# Editing an antibody Fv against a helix-turn-helix protein

The target is a helix-turn-helix domain-containing protein from Pseudomonadota.

Target sequence: MIPDPTPETISTERKQAGHTQSQASAAVGVTARAWQQYESGDRSMPDAAWWLYLLRVGRITLADLPAIPERQRAAVRGR

Starting Fv, numbered sequentially along each chain: VH: EVQLVESGGGLVKPGGSLKLSCAASGFTFSNHAMSWVRQSPEKRLEWVATIGLFGDMKYYPDSVKGRFTISRDNAKNTLYLQMSSLRSDDTAIYYCTRLSQPPYPMDYWGQGTILTVSS VL: DIVVTQSPKFMSTSAGDRVSITCKARQDIGLYINWYQQKPGQSPKLLIYRASTRHTGVPDRFTGSGSGTDFTLTISSVQSEDVADYFCQQSSLSSSTFGAGTKLELK

All structures and binding effects described here are computed, not measured.

## 1. VH position 100

Changing S to T at position 100 of VH leaves the modelled interface essentially unchanged. Neither side chain holds a contact with the target from this spot in CDR-H3. The starting design remains the current lead.

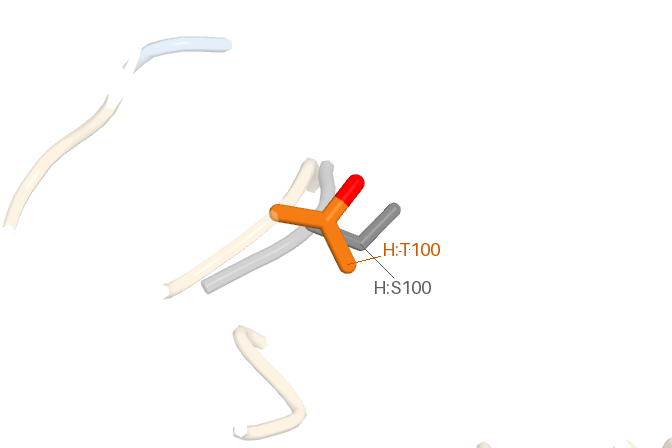
VH S to T at position 100, with the old side chain gray and the new orange; target residues, blue elsewhere, are too distant to appear. In every panel, a dashed line is a polar contact in that particular model; the text follows the consensus of the predictions, so the two can differ.

## 2. VH position 104

Y to K at position 104 of VH is predicted to impair binding severely. In CDR-H3, the tyrosine rests against target Q16 and A17 and hydrogen-bonds to the target V57 backbone. The lysine variant has no reliable placement, suggesting that a flexible, charged chain cannot replace the ring.

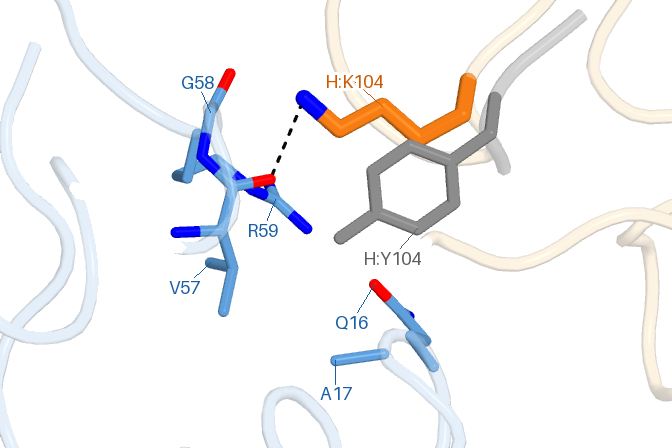
VH Y to K at position 104, beside target Q16, A17 and V57.

## 3. VH position 53

With L to Q at position 53 of VH, the modelled interface improves. This CDR-H2 leucine lay against target G58, whereas glutamine hydrogen-bonds to the backbone of target L55 and I60. Its amide probably satisfies polar groups where a target helix gives way to a loop. This variant becomes the current lead.

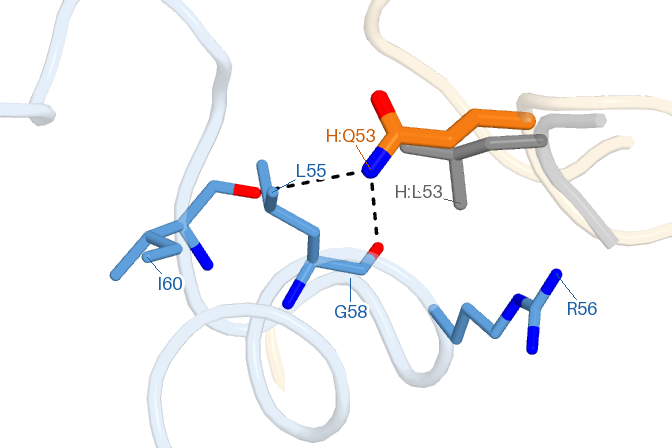
VH L to Q at position 53, with target L55, G58 and I60.

## 4. VH position 54

F to S at position 54 of VH makes the modelled interface deteriorate sharply. In the current lead, this CDR-H2 ring leans on target L55. Serine is probably too small and polar to cover that leucine, and the variant's binding geometry is uncertain.

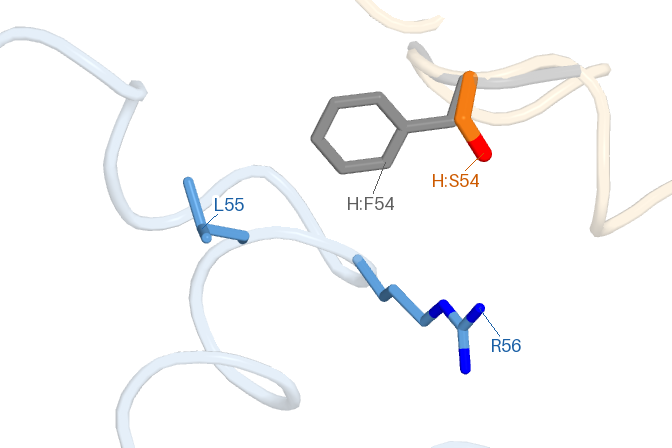
VH F to S at position 54, overlaid on the earlier pose near target L55 and R56.

## 5. VL position 32

Y to W at position 32 of VL makes little difference to predicted binding. Either CDR-L1 aromatic lies against target Q16 and hydrogen-bonds to it, so the larger ring seems to do the same job. The edit is not kept here.

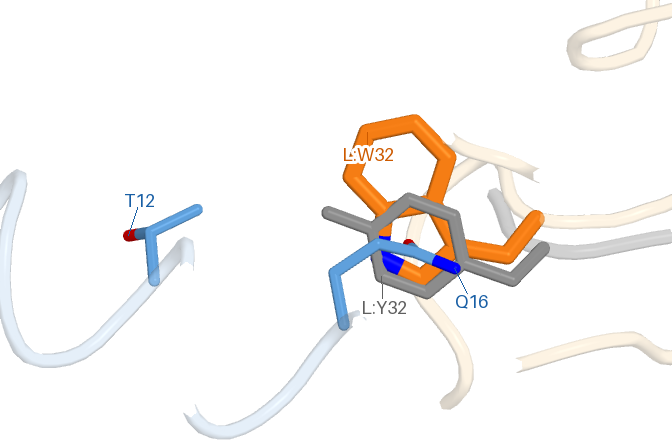
VL Y to W at position 32, near target T12 and Q16.

## 6. VH positions 33 and 103, VL position 92

This variant combines A to P at position 33 and P to Y at position 103 of VH with S to R at position 92 of VL. The modelled interface deteriorates greatly.

VH P33, in CDR-H1, grazes target V57 and G58, where alanine made no lasting contact. VH Y103 sits more fully against target Q16 than proline did, and VL position 92 shifts from target A17 to G18. Nearby, VH Q101 moves its hydrogen bond from the backbone of target R59 to G58, VH P102 leaves target Q16, and VH Y104 leaves target A17. The added bulk may displace CDR-H3, but no single edit can be blamed.

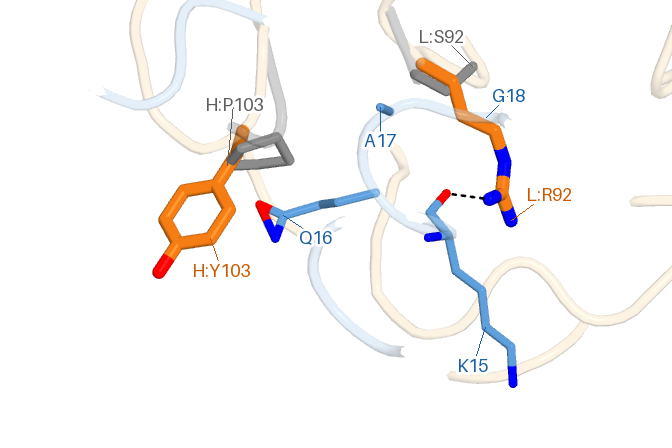
VL S to R at position 92 and VH P to Y at position 103, with target Q16, A17 and G18.

## 7. VH positions 59 and 103, VL position 92

Together, Y to F at position 59 and P to M at position 103 of VH and S to Y at position 92 of VL are predicted to impair binding heavily. Phenylalanine lacks the hydroxyl that VH Y59 offers to target H19, while the other edits add bulk near target Q16 and A17. No dependable pose emerges, and these possible causes cannot be separated.

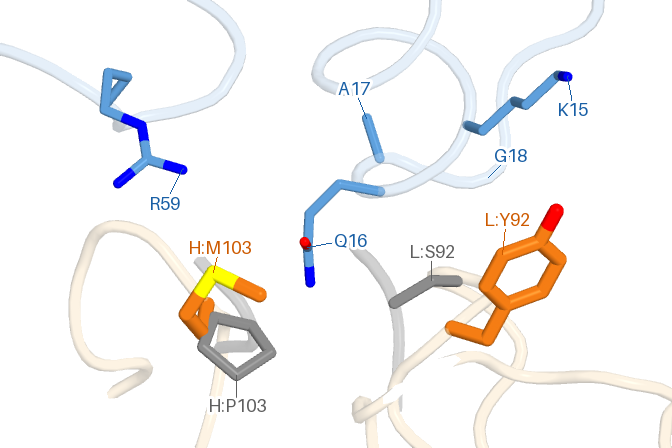
VL S to Y at position 92 and VH P to M at position 103, overlaid on the earlier pose near target Q16 and A17.

## 8. VL position 94

After S to R at position 94 of VL, the modelled interface deteriorates badly. This CDR-L3 serine nestles against target G18, bonds backbone to backbone with target A17, and adds hydrogen bonds to the main chain of both. Arginine is probably too large for so close an approach, and its placement is unresolved.

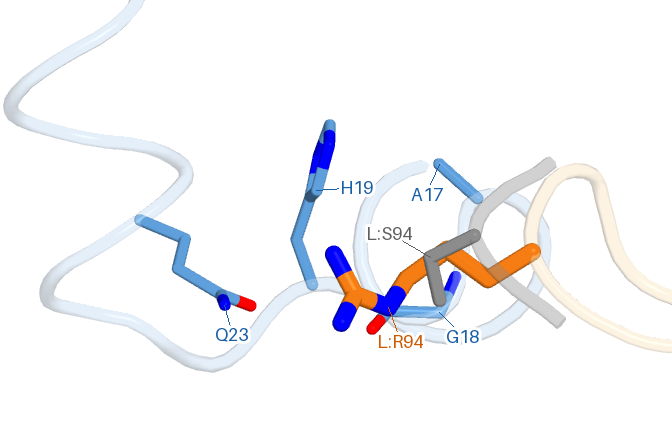
VL S to R at position 94, beside target A17, G18 and H19.

## 9. VH positions 101 and 103, VL position 32

This variant combines Q to N at position 101 and P to G at position 103 of VH with Y to W at position 32 of VL. It is predicted to improve binding and becomes the current lead.

VH N101 hydrogen-bonds to the backbone of target G58 instead of R59, while resting against R59. VH G103 forms a backbone hydrogen bond to target Q16, which proline only brushed. Unlike proline, glycine has a backbone NH to donate. VL W32 stays against target Q16 without the tyrosine's hydrogen bond, and VL L93 gains a backbone pairing with that same residue. Meanwhile, VH P102 draws back from target Q16 and R59, and VH Y104 from target A17.

The tryptophan was neutral alone, which points toward the CDR-H3 edits, though the gain may depend on the combination.

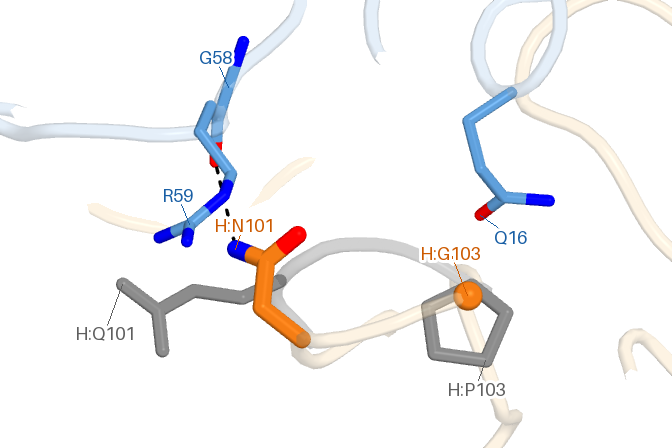
VH Q to N at position 101 and P to G at position 103, with target Q16, G58 and R59.

## 10. VH positions 59 and 104, VL position 93

Y to S at position 59 and Y to L at position 104 of VH, joined by L to W at position 93 of VL, are predicted to impair binding drastically. The variant removes the tyrosines that hydrogen-bond to target H19 and V57 and enlarges the leucine lying against target A17 and V57. Any of these could account for the lack of a credible pose.

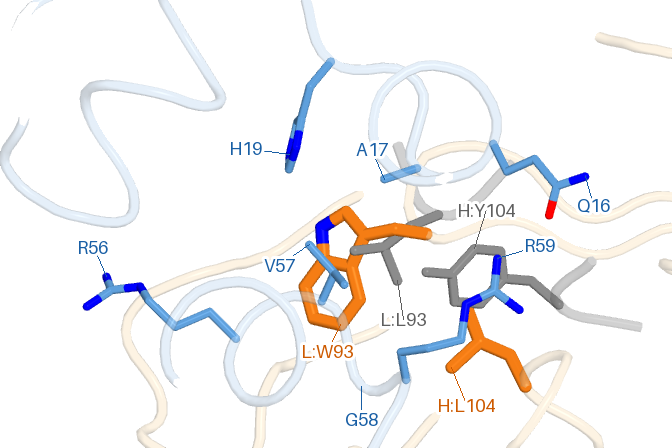
VL L to W at position 93 and VH Y to L at position 104, near target Q16, A17 and V57.

## 11. VL position 92

With S to M at position 92 of VL, the modelled interface holds about level. Serine skims target Q16, A17 and G18 from CDR-L3, while methionine settles against Q16 and G18. The fuller contact brings no evident benefit, so serine stays.

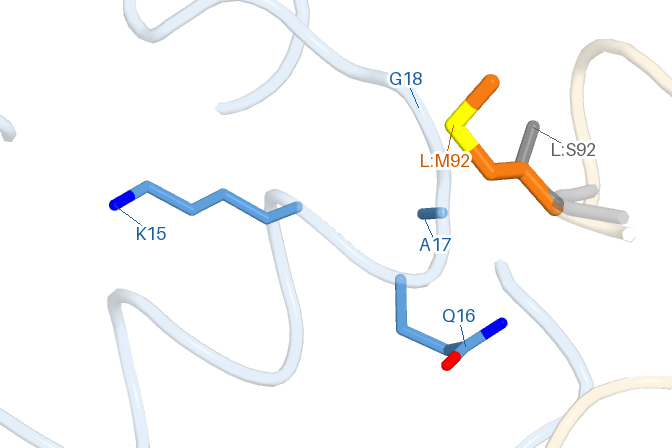
VL S to M at position 92, alongside target Q16, A17 and G18.

## 12. VL position 92

S to D at position 92 of VL is predicted to impair binding strongly. Aspartate presses against target Q16 and A17, and VH F54 loses a contact that the current lead makes with target L62. Since methionine fits, size is an unlikely cause. A negative charge may be unwelcome near the backbone carbonyls ending this target helix.

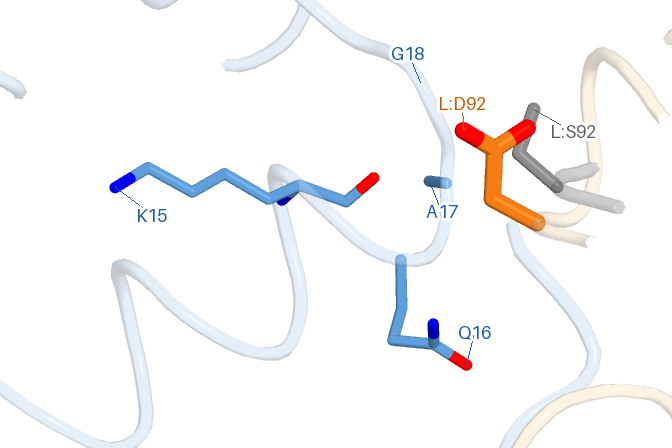
VL S to D at position 92, alongside target Q16, A17 and G18.

## 13. VH positions 54 and 102, VL position 92

The modelled interface deteriorates steeply under F to W at position 54 and P to Q at position 102 of VH plus S to A at position 92 of VL. VH F54 had fitted against target L55 and L62, while the other residues made only glancing contacts around target Q16. The pose is now uncertain. An oversized ring or a looser CDR-H3 could be responsible, but no edit is isolated.

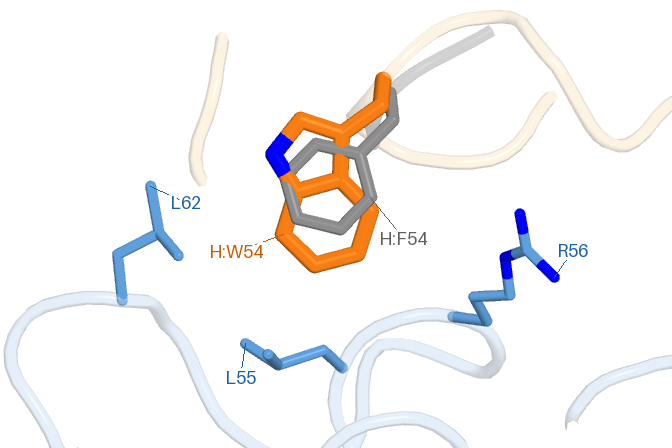
VH F to W at position 54, overlaid on the earlier pose near target L55 and L62.

## 14. VH position 103

G to I at position 103 of VH causes the modelled interface to deteriorate markedly. The backbone hydrogen bond to target Q16 survives, although VH F54 parts from target L62. That bond alone is apparently insufficient, and a branched side chain may strain the loop.

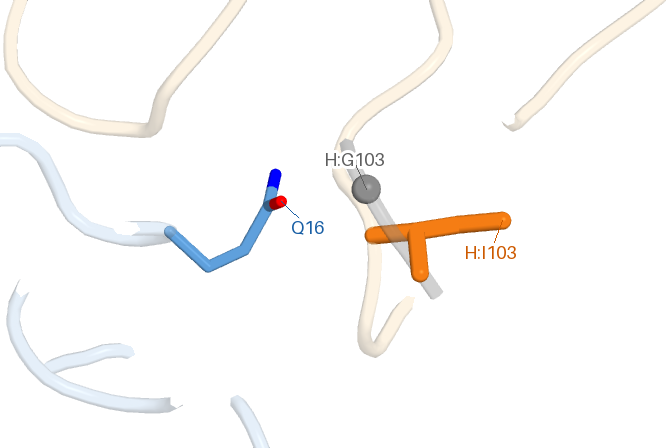
VH G to I at position 103, next to target Q16.

## 15. VH position 56

D to F at position 56 of VH is predicted to impair binding substantially. The CDR-H2 aspartate forms a salt bridge with target R56, which phenylalanine merely grazes. VL L93 also loses its backbone pairing with target Q16. The arginine appears to need an oppositely charged partner.

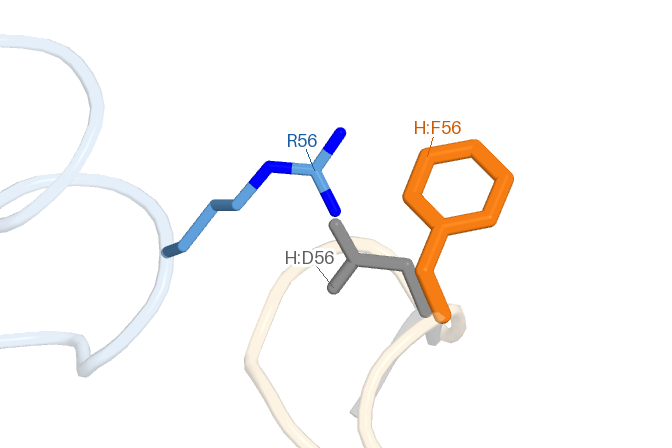
VH D to F at position 56, next to target R56.

## 16. VH position 58

With K to I at position 58 of VH, the modelled interface improves, and the variant becomes the current lead. Neither residue engages the target steadily, so contacts do not explain the gain. Isoleucine might steady CDR-H2, or removing a positive charge might ease the approach to target R56.

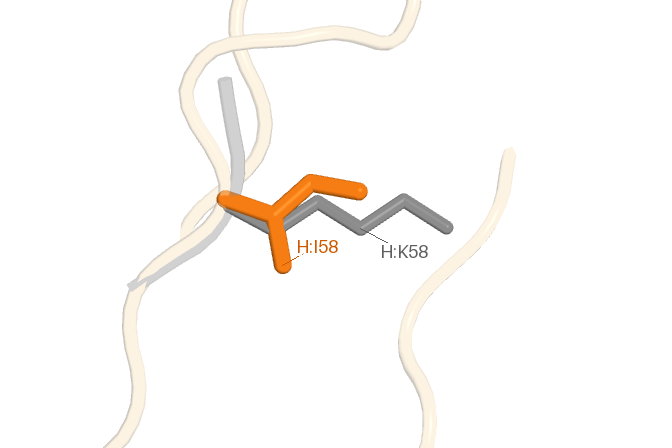
VH K to I at position 58, with no target residue near enough to draw.

## 17. VL position 93

L to E at position 93 of VL is predicted to impair binding profoundly. The CDR-L3 leucine covers target A17 and V57 while its backbone pairs with target Q16. Glutamate would bring charge to that nonpolar patch, a plausible reason why no convincing pose is found.

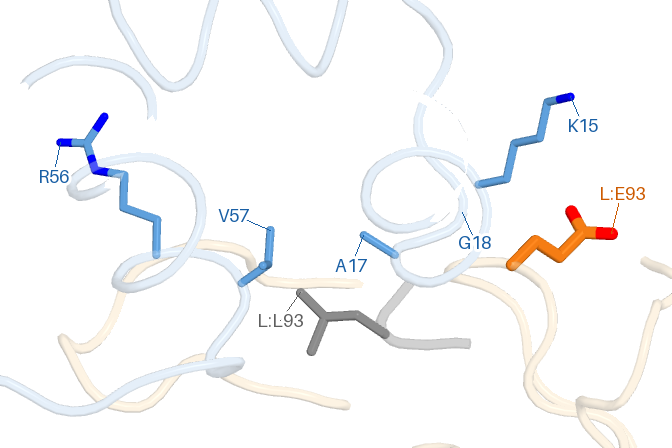
VL L to E at position 93, overlaid on the earlier pose near target A17 and V57.

## 18. VL position 94

Following S to F at position 94 of VL, the modelled interface deteriorates considerably. Phenylalanine keeps the backbone pairing with target A17 and lies against target A17 and H19, but serine's other hydrogen bonds and its fit against target G18 disappear. As with arginine, bulk seems a poor substitute for a small hydroxyl.

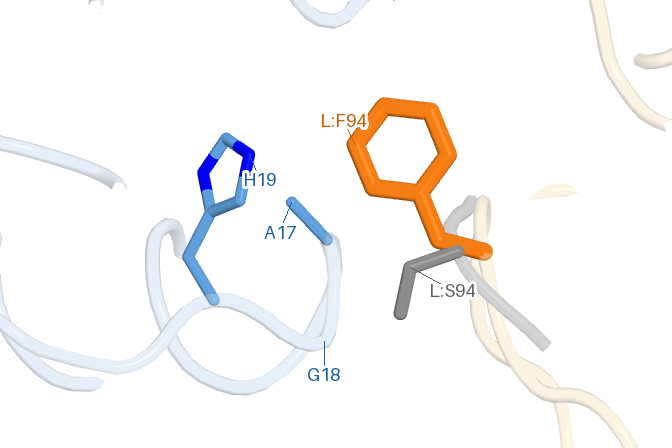
VL S to F at position 94, beside target A17, G18 and H19.

## The resulting design

The best design is variant 16, whose modelled interface is confidently placed and much improved over the start. It carries VH Q53, I58, N101 and G103, together with VL W32.

Final sequence: VH: EVQLVESGGGLVKPGGSLKLSCAASGFTFSNHAMSWVRQSPEKRLEWVATIGQFGDMIYYPDSVKGRFTISRDNAKNTLYLQMSSLRSDDTAIYYCTRLSNPGYPMDYWGQGTILTVSS VL: DIVVTQSPKFMSTSAGDRVSITCKARQDIGLWINWYQQKPGQSPKLLIYRASTRHTGVPDRFTGSGSGTDFTLTISSVQSEDVADYFCQQSSLSSSTFGAGTKLELK

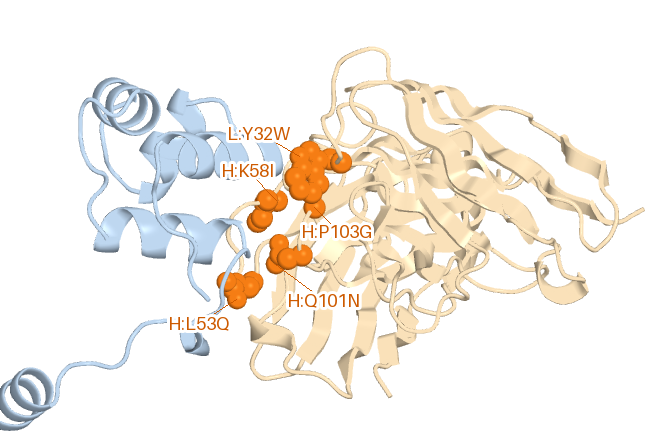
The whole final complex, with the target pale blue, the binder pale orange and the changed side chains as orange spheres.

## What this target wants from a binder

The predictions favor hydrogen bonds to the target backbone where its helices end in loops. Around target Q16 to H19, that means a small hydroxyl at VL 94, glycine at VH 103, an aromatic at VL 32 and probably tyrosine at VH 59. Leucine at VL 93 and tyrosine at VH 104 bridge this stretch and target V57.

Around target L55 to L62, they favor glutamine at VH 53, phenylalanine at VH 54 and aspartate at VH 56. Asparagine at VH 101 is supported only in combination, and isoleucine at VH 58 appears to help indirectly.

The computed outcomes argue against bulk at VL 94 or VH 103, acidic residues at VL 92 or 93, and giving up the rings at VH 54 and 104 or the salt bridge to target R56.